Target, a CheY-like receiver from Bacillales (possibly a single domain of the protein): MAIAVVVNDEGIVTPIVEGTILRIIQQDHSVEDLRNPALDLTEGRRGATLRKAIELGATTFVAPPETFCELSYKKAQEEQISFINIPANQSFAQVAEQLKSGTIQQSNELPADEVVASAPVTK

Starting binder, a 124-residue nanobody: DVQLVESGGGLVQPGGSLRLSCAYSGSTSIILIMDWYRQAPGKERELVAGILELFPNSADSTNYADSVKGRFTISRDSAKNTVYLQMNSLKPEDTAVYYCNAVAAGPARLERYWGQGTQVTVSS

Structure prediction before any mutation:
């Protein structure tokens, strides 16, 4: 089991396309802050970061609104990723506190209005 | 600003038991992981046991070094802000300074904190 989250340099949890850091917290207690793969791409950005998180063993992804587009959300569900749905602009410390207290929980779905349209791949 | 204080070390005969405690305090950081490490003379510090504290209502993720599995048990008492290491069937090779370690979510980044250590000596 591993938790994936994207944060910026100020520790705010962001959508995949906005953050600089992909953070992975493993069940074996390894903690890694990696450069967010989305930073190096102009297309397929959400998918690339999701794929990297899955390669590192992520089973849970922390998701403020707009973290996933339709294509990456479908892929996450196919890979049986659970979501921790949070409001925008929360720090990772705030999210961690809510998880420890049981105030937020994992879910198999995200609100439909928080999943953005996928970018055209042909243009 | 997380403080860790270890206690419970001492001298014990082979086959004996000790319980180590790590009390933690601090006002602004959220503890994610509490680990015990040990360092024997002339050796590198190594992970002994740890707890991922992120999910209170699921089975806590515990991790053990192979050399201590079945003999050592890590546990926590959240009401007392304390993590314990129960060490049974102690062997001379368990002799080391034992350190409590925390990984915490600070305001911007993850932070790692260490206690000062407590000596465990297993000798006839």

The site combined a target helix bearing Phe92, Ala96, Leu99 and Lys100 with strands bearing Ile3, Arg23, His29 and Val31, and a loop around Glu10. All structures and binding effects described here were computed, not measured. Numbering is sequential along each chain and follows no antibody scheme, and residues belong to the binder unless assigned to the target. Each variant was made from the parent, the best design up to that point.

## Variant 1

Gly50His/Leu54Ala/Pro56Tyr modified CDR2, and predicted affinity fell sharply. In the parent, Leu54 lay against target Ile3, Ala96 and Leu99, Pro56 rested on target Lys100, and Gly50 grazed target His29. The variant could not be placed reliably. Alanine may have left the hydrophobic patch underfilled, but either larger replacement could also have interfered.

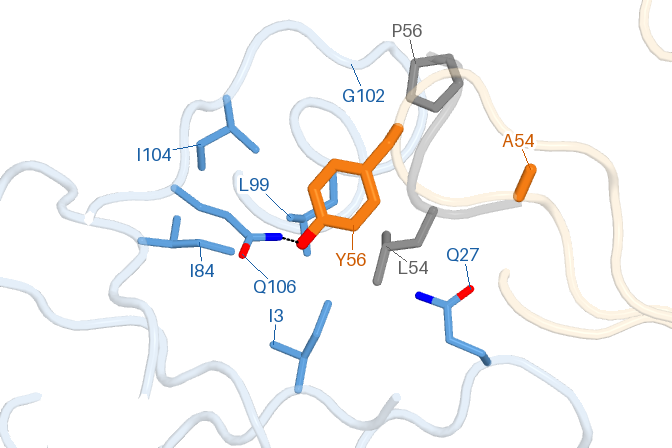
Pro56Tyr/Leu54Ala with target Ile3, Ile84 and Leu99; close-ups show old side chains in gray, new ones in orange and target residues in blue. Throughout, dashed lines are the polar contacts of just the one model drawn; the text follows the consensus of the predictions, so the two can differ.

## Variant 2

Computed against the parent, Leu54Gly/Gly106Tyr/Arg109Ile was strongly negative for binding. Gly106 and Arg109 had only brushed target Ala93 and Arg23, respectively. No dependable binding mode emerged, and removal of the more deeply engaged Leu54 side chain is a plausible, unproven cause.

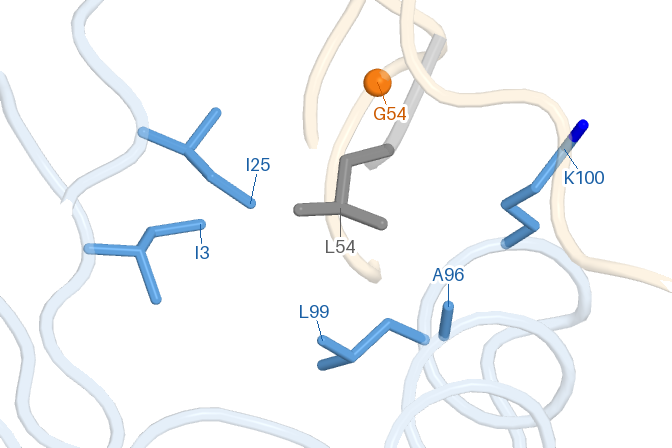
Leu54Gly, overlaid on the parent's pose, with target Ile3, Ala96 and Leu99.

## Variant 3

Bearing Pro107Tyr, the binder was predicted to bind less strongly. In CDR3, tyrosine made no more of target Glu10 and Gly11 than proline had. Ala108 gained a backbone hydrogen bond to target Arg23, among other additions, but Ile30, Ala105 and Leu110 lost contacts with the target helix. Proline's rigidity may have helped position the loop.

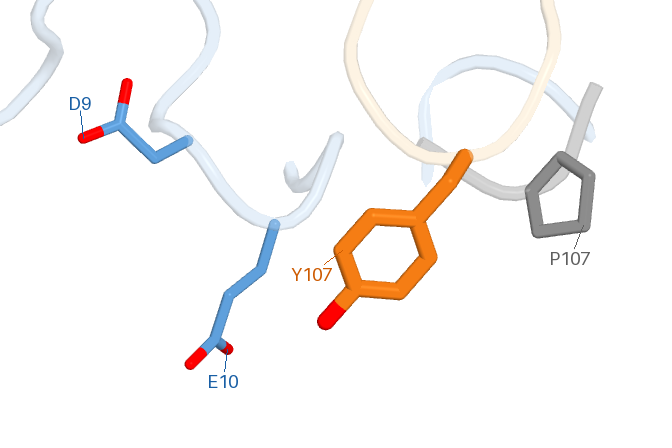
Pro107Tyr with target Asp9 and Glu10.

## Variant 4

Leu32Val/Phe55Thr/Leu110Tyr altered all three CDRs, and modelled affinity dropped steeply. Leu32 had met target Phe92, Phe55 had covered target Ile3 and Leu99, and Leu110 had sat among target Arg23, Val31 and Phe92. The new complex was too uncertain to read. Shrinking two hydrophobic side chains while enlarging the third could have spoiled the fit.

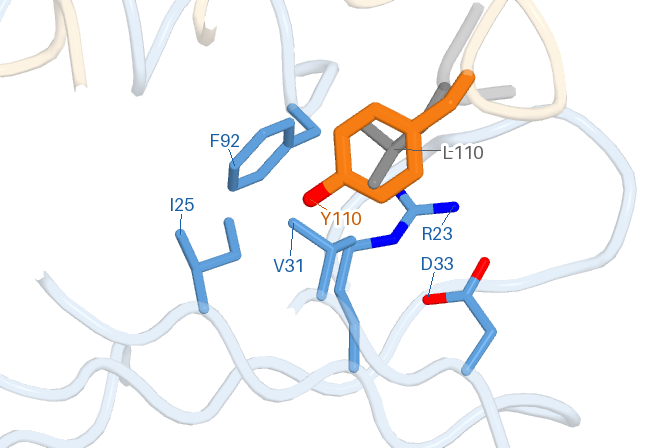
Leu110Tyr with target Arg23, Val31 and Phe92.

## Variant 5

Relative to the parent, Ile33Thr/Glu53Ala/Leu54Asn was computed to be very unfavorable. The edits put polar groups where Ile33 had met target His29 and where Leu54 had met the hydrophobic patch, and removed the charge behind Glu53's salt bridge to target Lys100. Without a reliable structure, these possible costs could not be separated.

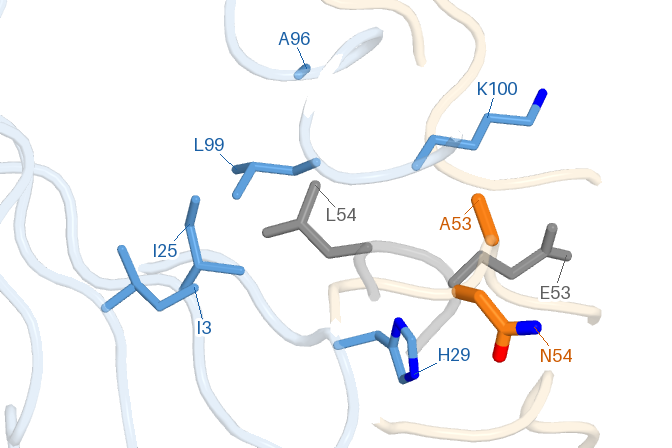
Leu54Asn/Glu53Ala with target Ile3, Leu99 and Lys100.

## Variant 6

With Leu32Ile/Leu52Ile/Arg109Tyr, the binder was expected to bind more strongly, and it became the parent. Position 52 traded a backbone hydrogen bond to target His29 for packing against that residue. Ile32 held target Phe92 more loosely, and Tyr109 stayed peripheral. Elsewhere, Leu54 reached target Ile25 and Glu53 settled against target Lys100, so a better-seated CDR2 may explain the gain.

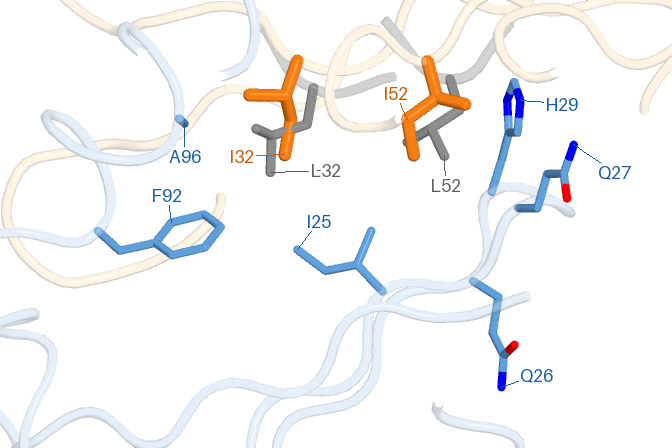
Leu52Ile/Leu32Ile with target Ile25, His29 and Phe92.

## Variant 7

Ile52Ala/Leu54Gln/Phe55Leu changed CDR2, and predicted affinity fell far below the parent's. Ile52 had leaned on target His29, while Leu54 and Phe55 together covered target Met1, Ile3, Ile25, Ala96 and Leu99. The variant's placement was uncertain, but smaller or more polar side chains would probably cover this greasy surface poorly.

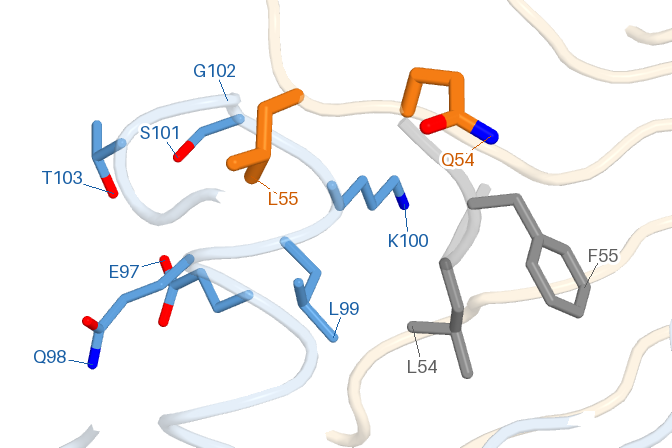
Phe55Leu/Leu54Gln, overlaid on the parent's pose, with target Glu97, Leu99 and Lys100.

## Variant 8

Computed against the parent, Ile33Thr alone was strongly negative for binding. This CDR1 residue left target His29 and only skimmed target Val31. Target His29 also lost its hydrogen bond from Asp35 and its packing with Ile52 and Asn63. Isoleucine's nonpolar bulk therefore seems to support a whole cluster around the histidine.

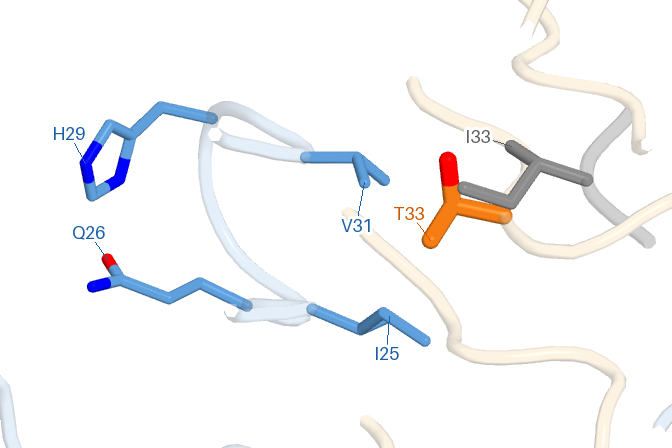
Ile33Thr with target His29 and Val31.

## Variant 9

Carrying Ile33Gln/Asp35Pro/Ile52Val, the binder was predicted to bind much less strongly. Gln33 formed hydrogen bonds to the backbone of target Gln26 and Ser30, Val52 shifted to target Gln27, and Pro35 found no steady partner. All three positions had let go of target His29, and the new contacts, including one from Leu47 to that histidine, apparently did not compensate.

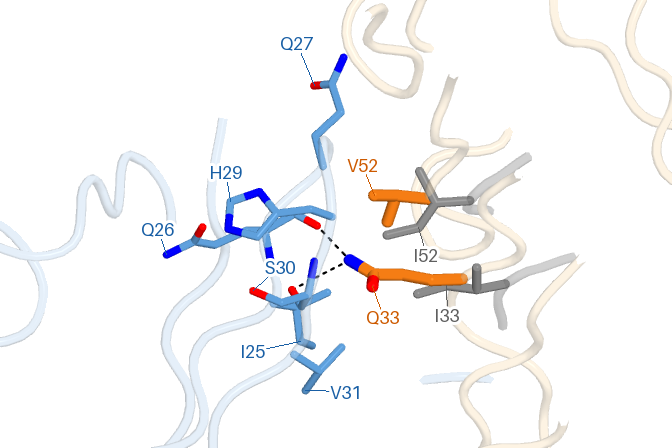
Ile33Gln/Ile52Val with target Gln26, Gln27, His29 and Ser30.

## Variant 10

Ile51Lys modified CDR2, and predicted affinity rose, so the edit was carried forward. Lysine, like isoleucine, only grazed target His29, which leaves the gain unexplained locally. Elsewhere, Phe55 reached target Ile84 and Gln106, and framework Leu47 met target Asp28. This repositioning may have outweighed the loss of Glu53's salt bridge to target Lys100 and of Leu54's contact with target Ile25.

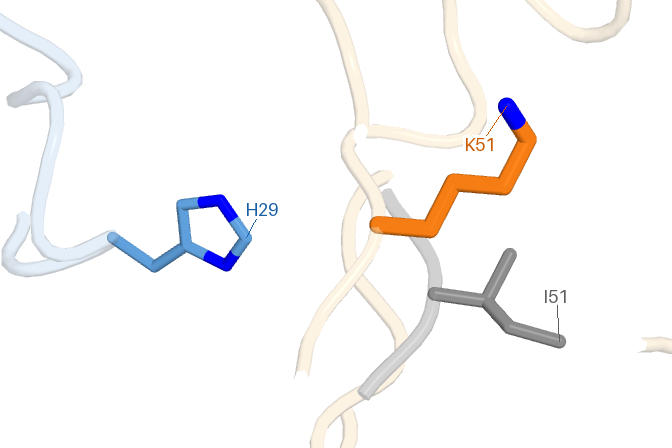
Ile51Lys with target His29.

## Variant 11

Set against the parent, Ile32Val/Ile33Pro/Leu110His was computed to be far worse for binding. Ile32 had been marginal, but Ile33 had supported target His29, and Leu110 had nestled among target Arg23, Ile25, Val31 and Phe92. No trustworthy complex resulted. Proline may have distorted CDR1, and histidine is probably too polar for Leu110's niche.

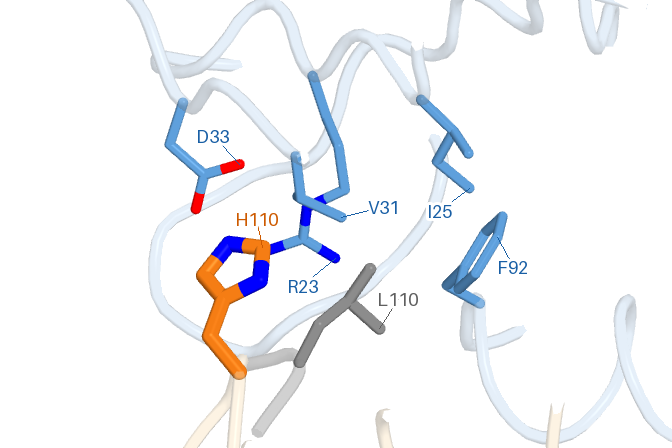
Leu110His, overlaid on the parent's pose, with target Arg23, Ile25, Val31 and Phe92.

## Variant 12

Bearing Ala108Gln, the binder had about the same predicted strength, and the parent was retained. Both residues touched target Glu10 and made a backbone hydrogen bond to target Arg23. The longer side chain seemed to fit without adding anything.

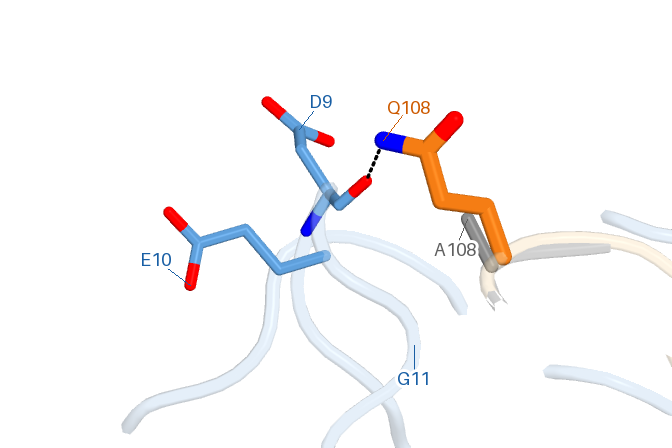
Ala108Gln with target Asp9, Glu10 and Gly11.

## Variant 13

Ile33Thr/Lys51Arg/Pro107Phe was introduced, and modelled affinity fell sharply. Phe107 gained contact with target Glu10, and Arg51 remained marginal. However, Thr33 and Asp35 no longer fitted closely against target His29, and Ile31 lost its backbone hydrogen bond to target Lys100. Ile33Thr, already costly alone, is the leading suspect.

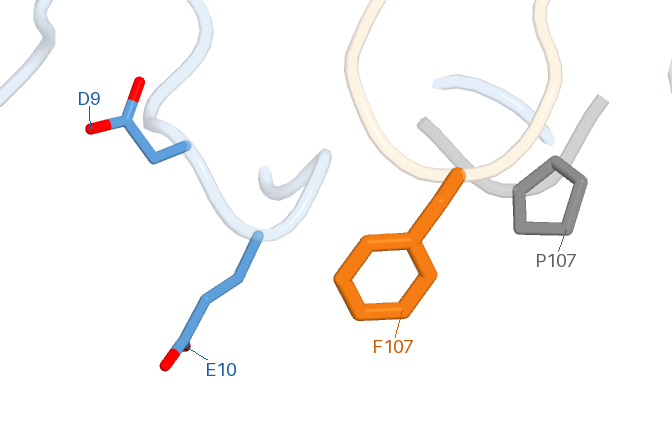
Pro107Phe with target Asp9 and Glu10.

## Variant 14

Compared with the parent, Phe55Gln/Ala105Tyr/Ala108Ser was strongly negative for predicted binding. Phe55 had spanned target Ile3, Ile84, Leu99 and Gln106, while Ala105 sat against target Ala93 and Ala108 against target Glu10. The binding mode was unresolved. Losing the aromatic ring, or crowding the target helix with tyrosine, could be responsible.

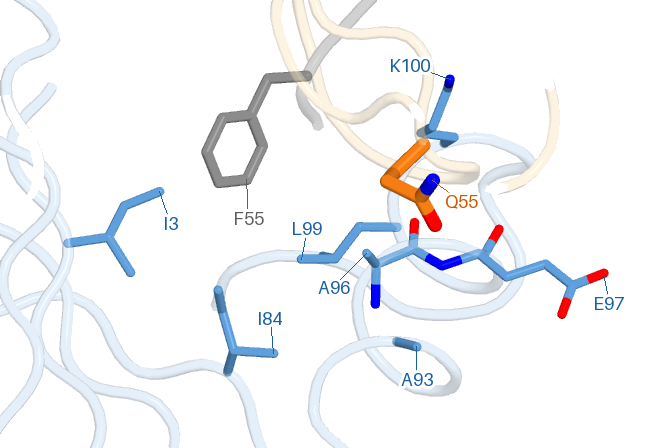
Phe55Gln, overlaid on the parent's pose, with target Ile3, Ile84 and Leu99.

## Variant 15

With Ile52Leu/Ala108Gln/Tyr109Arg, the binder was predicted to bind more strongly and became the parent. Positions 52 and 109 thus regained their starting residues. Leu52 met target Met1 instead of target His29, Gln108 kept target Glu10 but lacked the backbone bond to target Arg23, and Arg109 stayed peripheral. Ala108Gln had been neutral alone, which points to the reversions or the combination, though the contacts offer no clear reason.

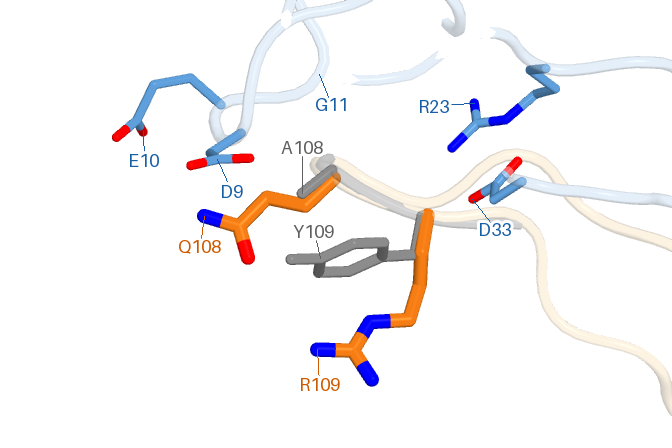
Ala108Gln/Tyr109Arg with target Asp9, Glu10 and Arg23.

## Variant 16

Leu54Ile/Val103Thr/Leu110Asn altered CDR2 and CDR3, and expected affinity dropped steeply. Leu54 had rested on target Ala96 and Leu99, whereas Val103 only skimmed target Val31. The variant had no reliable placement. Asparagine probably suited Leu110's largely nonpolar niche poorly, and isoleucine's different branching may have added to the cost.

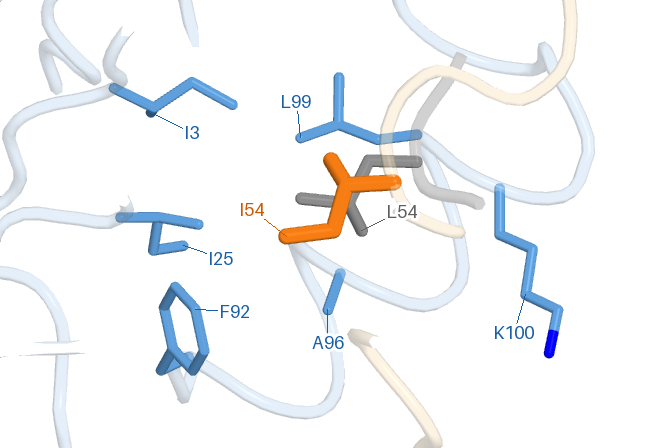
Leu54Ile with target Ile3, Ala96 and Leu99.

## Variant 17

Computed against the parent, Ile30Thr was flat for binding and was not kept. This CDR1 position gave up target Ala96 and Glu97 for a glancing contact with target Lys100, suggesting that its packing on the helix contributed little.

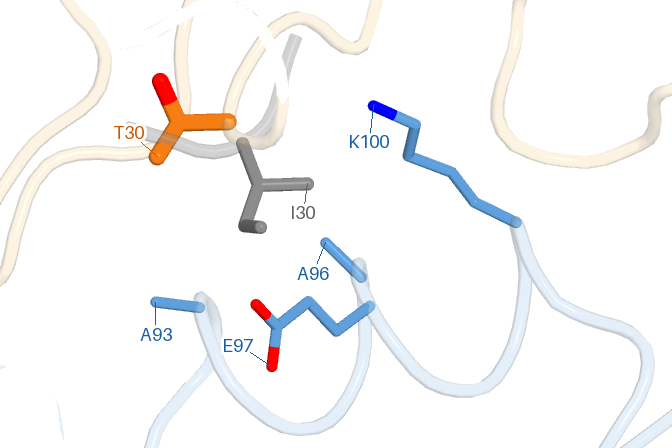
Ile30Thr with target Ala96, Glu97 and Lys100.

## Variant 18

Bearing Ile31Gln/Leu54Glu/Phe55Ile, the binder was predicted to bind far less strongly. Ile31 had bonded to target Lys100 through its backbone, which glutamine could in principle preserve. With no credible complex to inspect, the likelier causes are a charge facing target Ala96 and Leu99 and the loss of Phe55's broad ring.

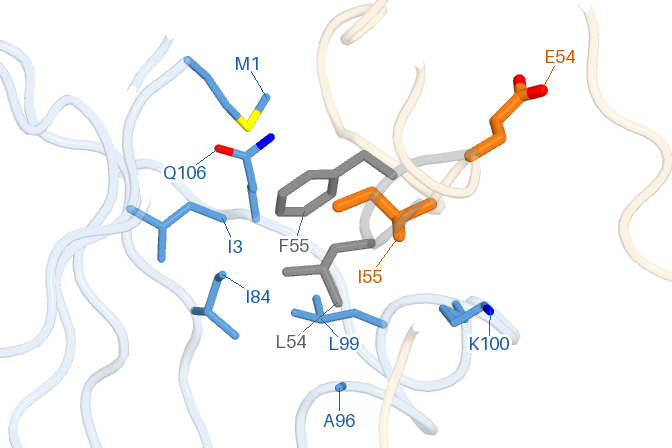
Phe55Ile/Leu54Glu, overlaid on the parent's pose, with target Ile3, Ile84, Ala96 and Leu99.

## The resulting design

The best design overall was variant 15: DVQLVESGGGLVQPGGSLRLSCAYSGSTSIIIIMDWYRQAPGKERELVAGKLELFPNSADSTNYADSVKGRFTISRDSAKNTVYLQMNSLKPEDTAVYYCNAVAAGPQRLERYWGQGTQVTVSS

It differed from the start by Leu32Ile/Ile51Lys/Ala108Gln and was predicted to bind far better, with a confidently modelled interface.

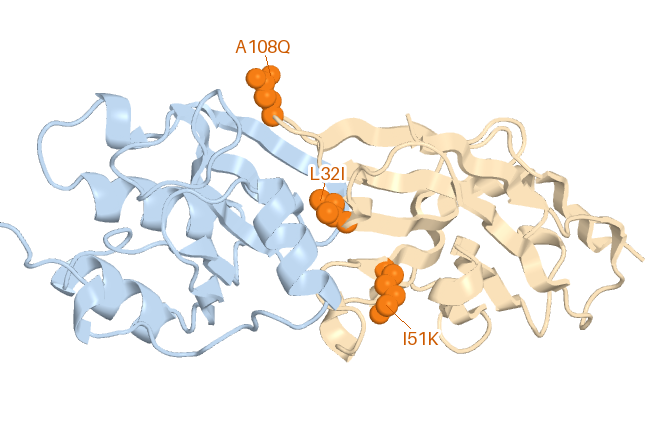
The final complex, with the target in pale blue, the binder in pale orange and side chains that differ from the start as orange spheres.

The predictions favored hydrophobic coverage of the target's helix and strands: Leu54 on target Ala96 and Leu99, aromatic Phe55 across target Met1, Ile3 and Ile84, and Leu110 among target Ile25, Val31 and Phe92. Every variant that changed one of these binder residues fared far worse, although each carried other edits too. Around target His29, they favored nonpolar Ile33 beside hydrogen-bonding Asp35, with direct single-edit evidence for Ile33.

The computed gains left this core intact and came from edits around it, including lysine at position 51. Position 30 tolerated threonine, position 108 tolerated glutamine, and the Glu53 salt bridge appeared dispensable. The predictions argued against shrinking the core's hydrophobic side chains, making them polar or charged, and replacing Pro107 with an aromatic residue.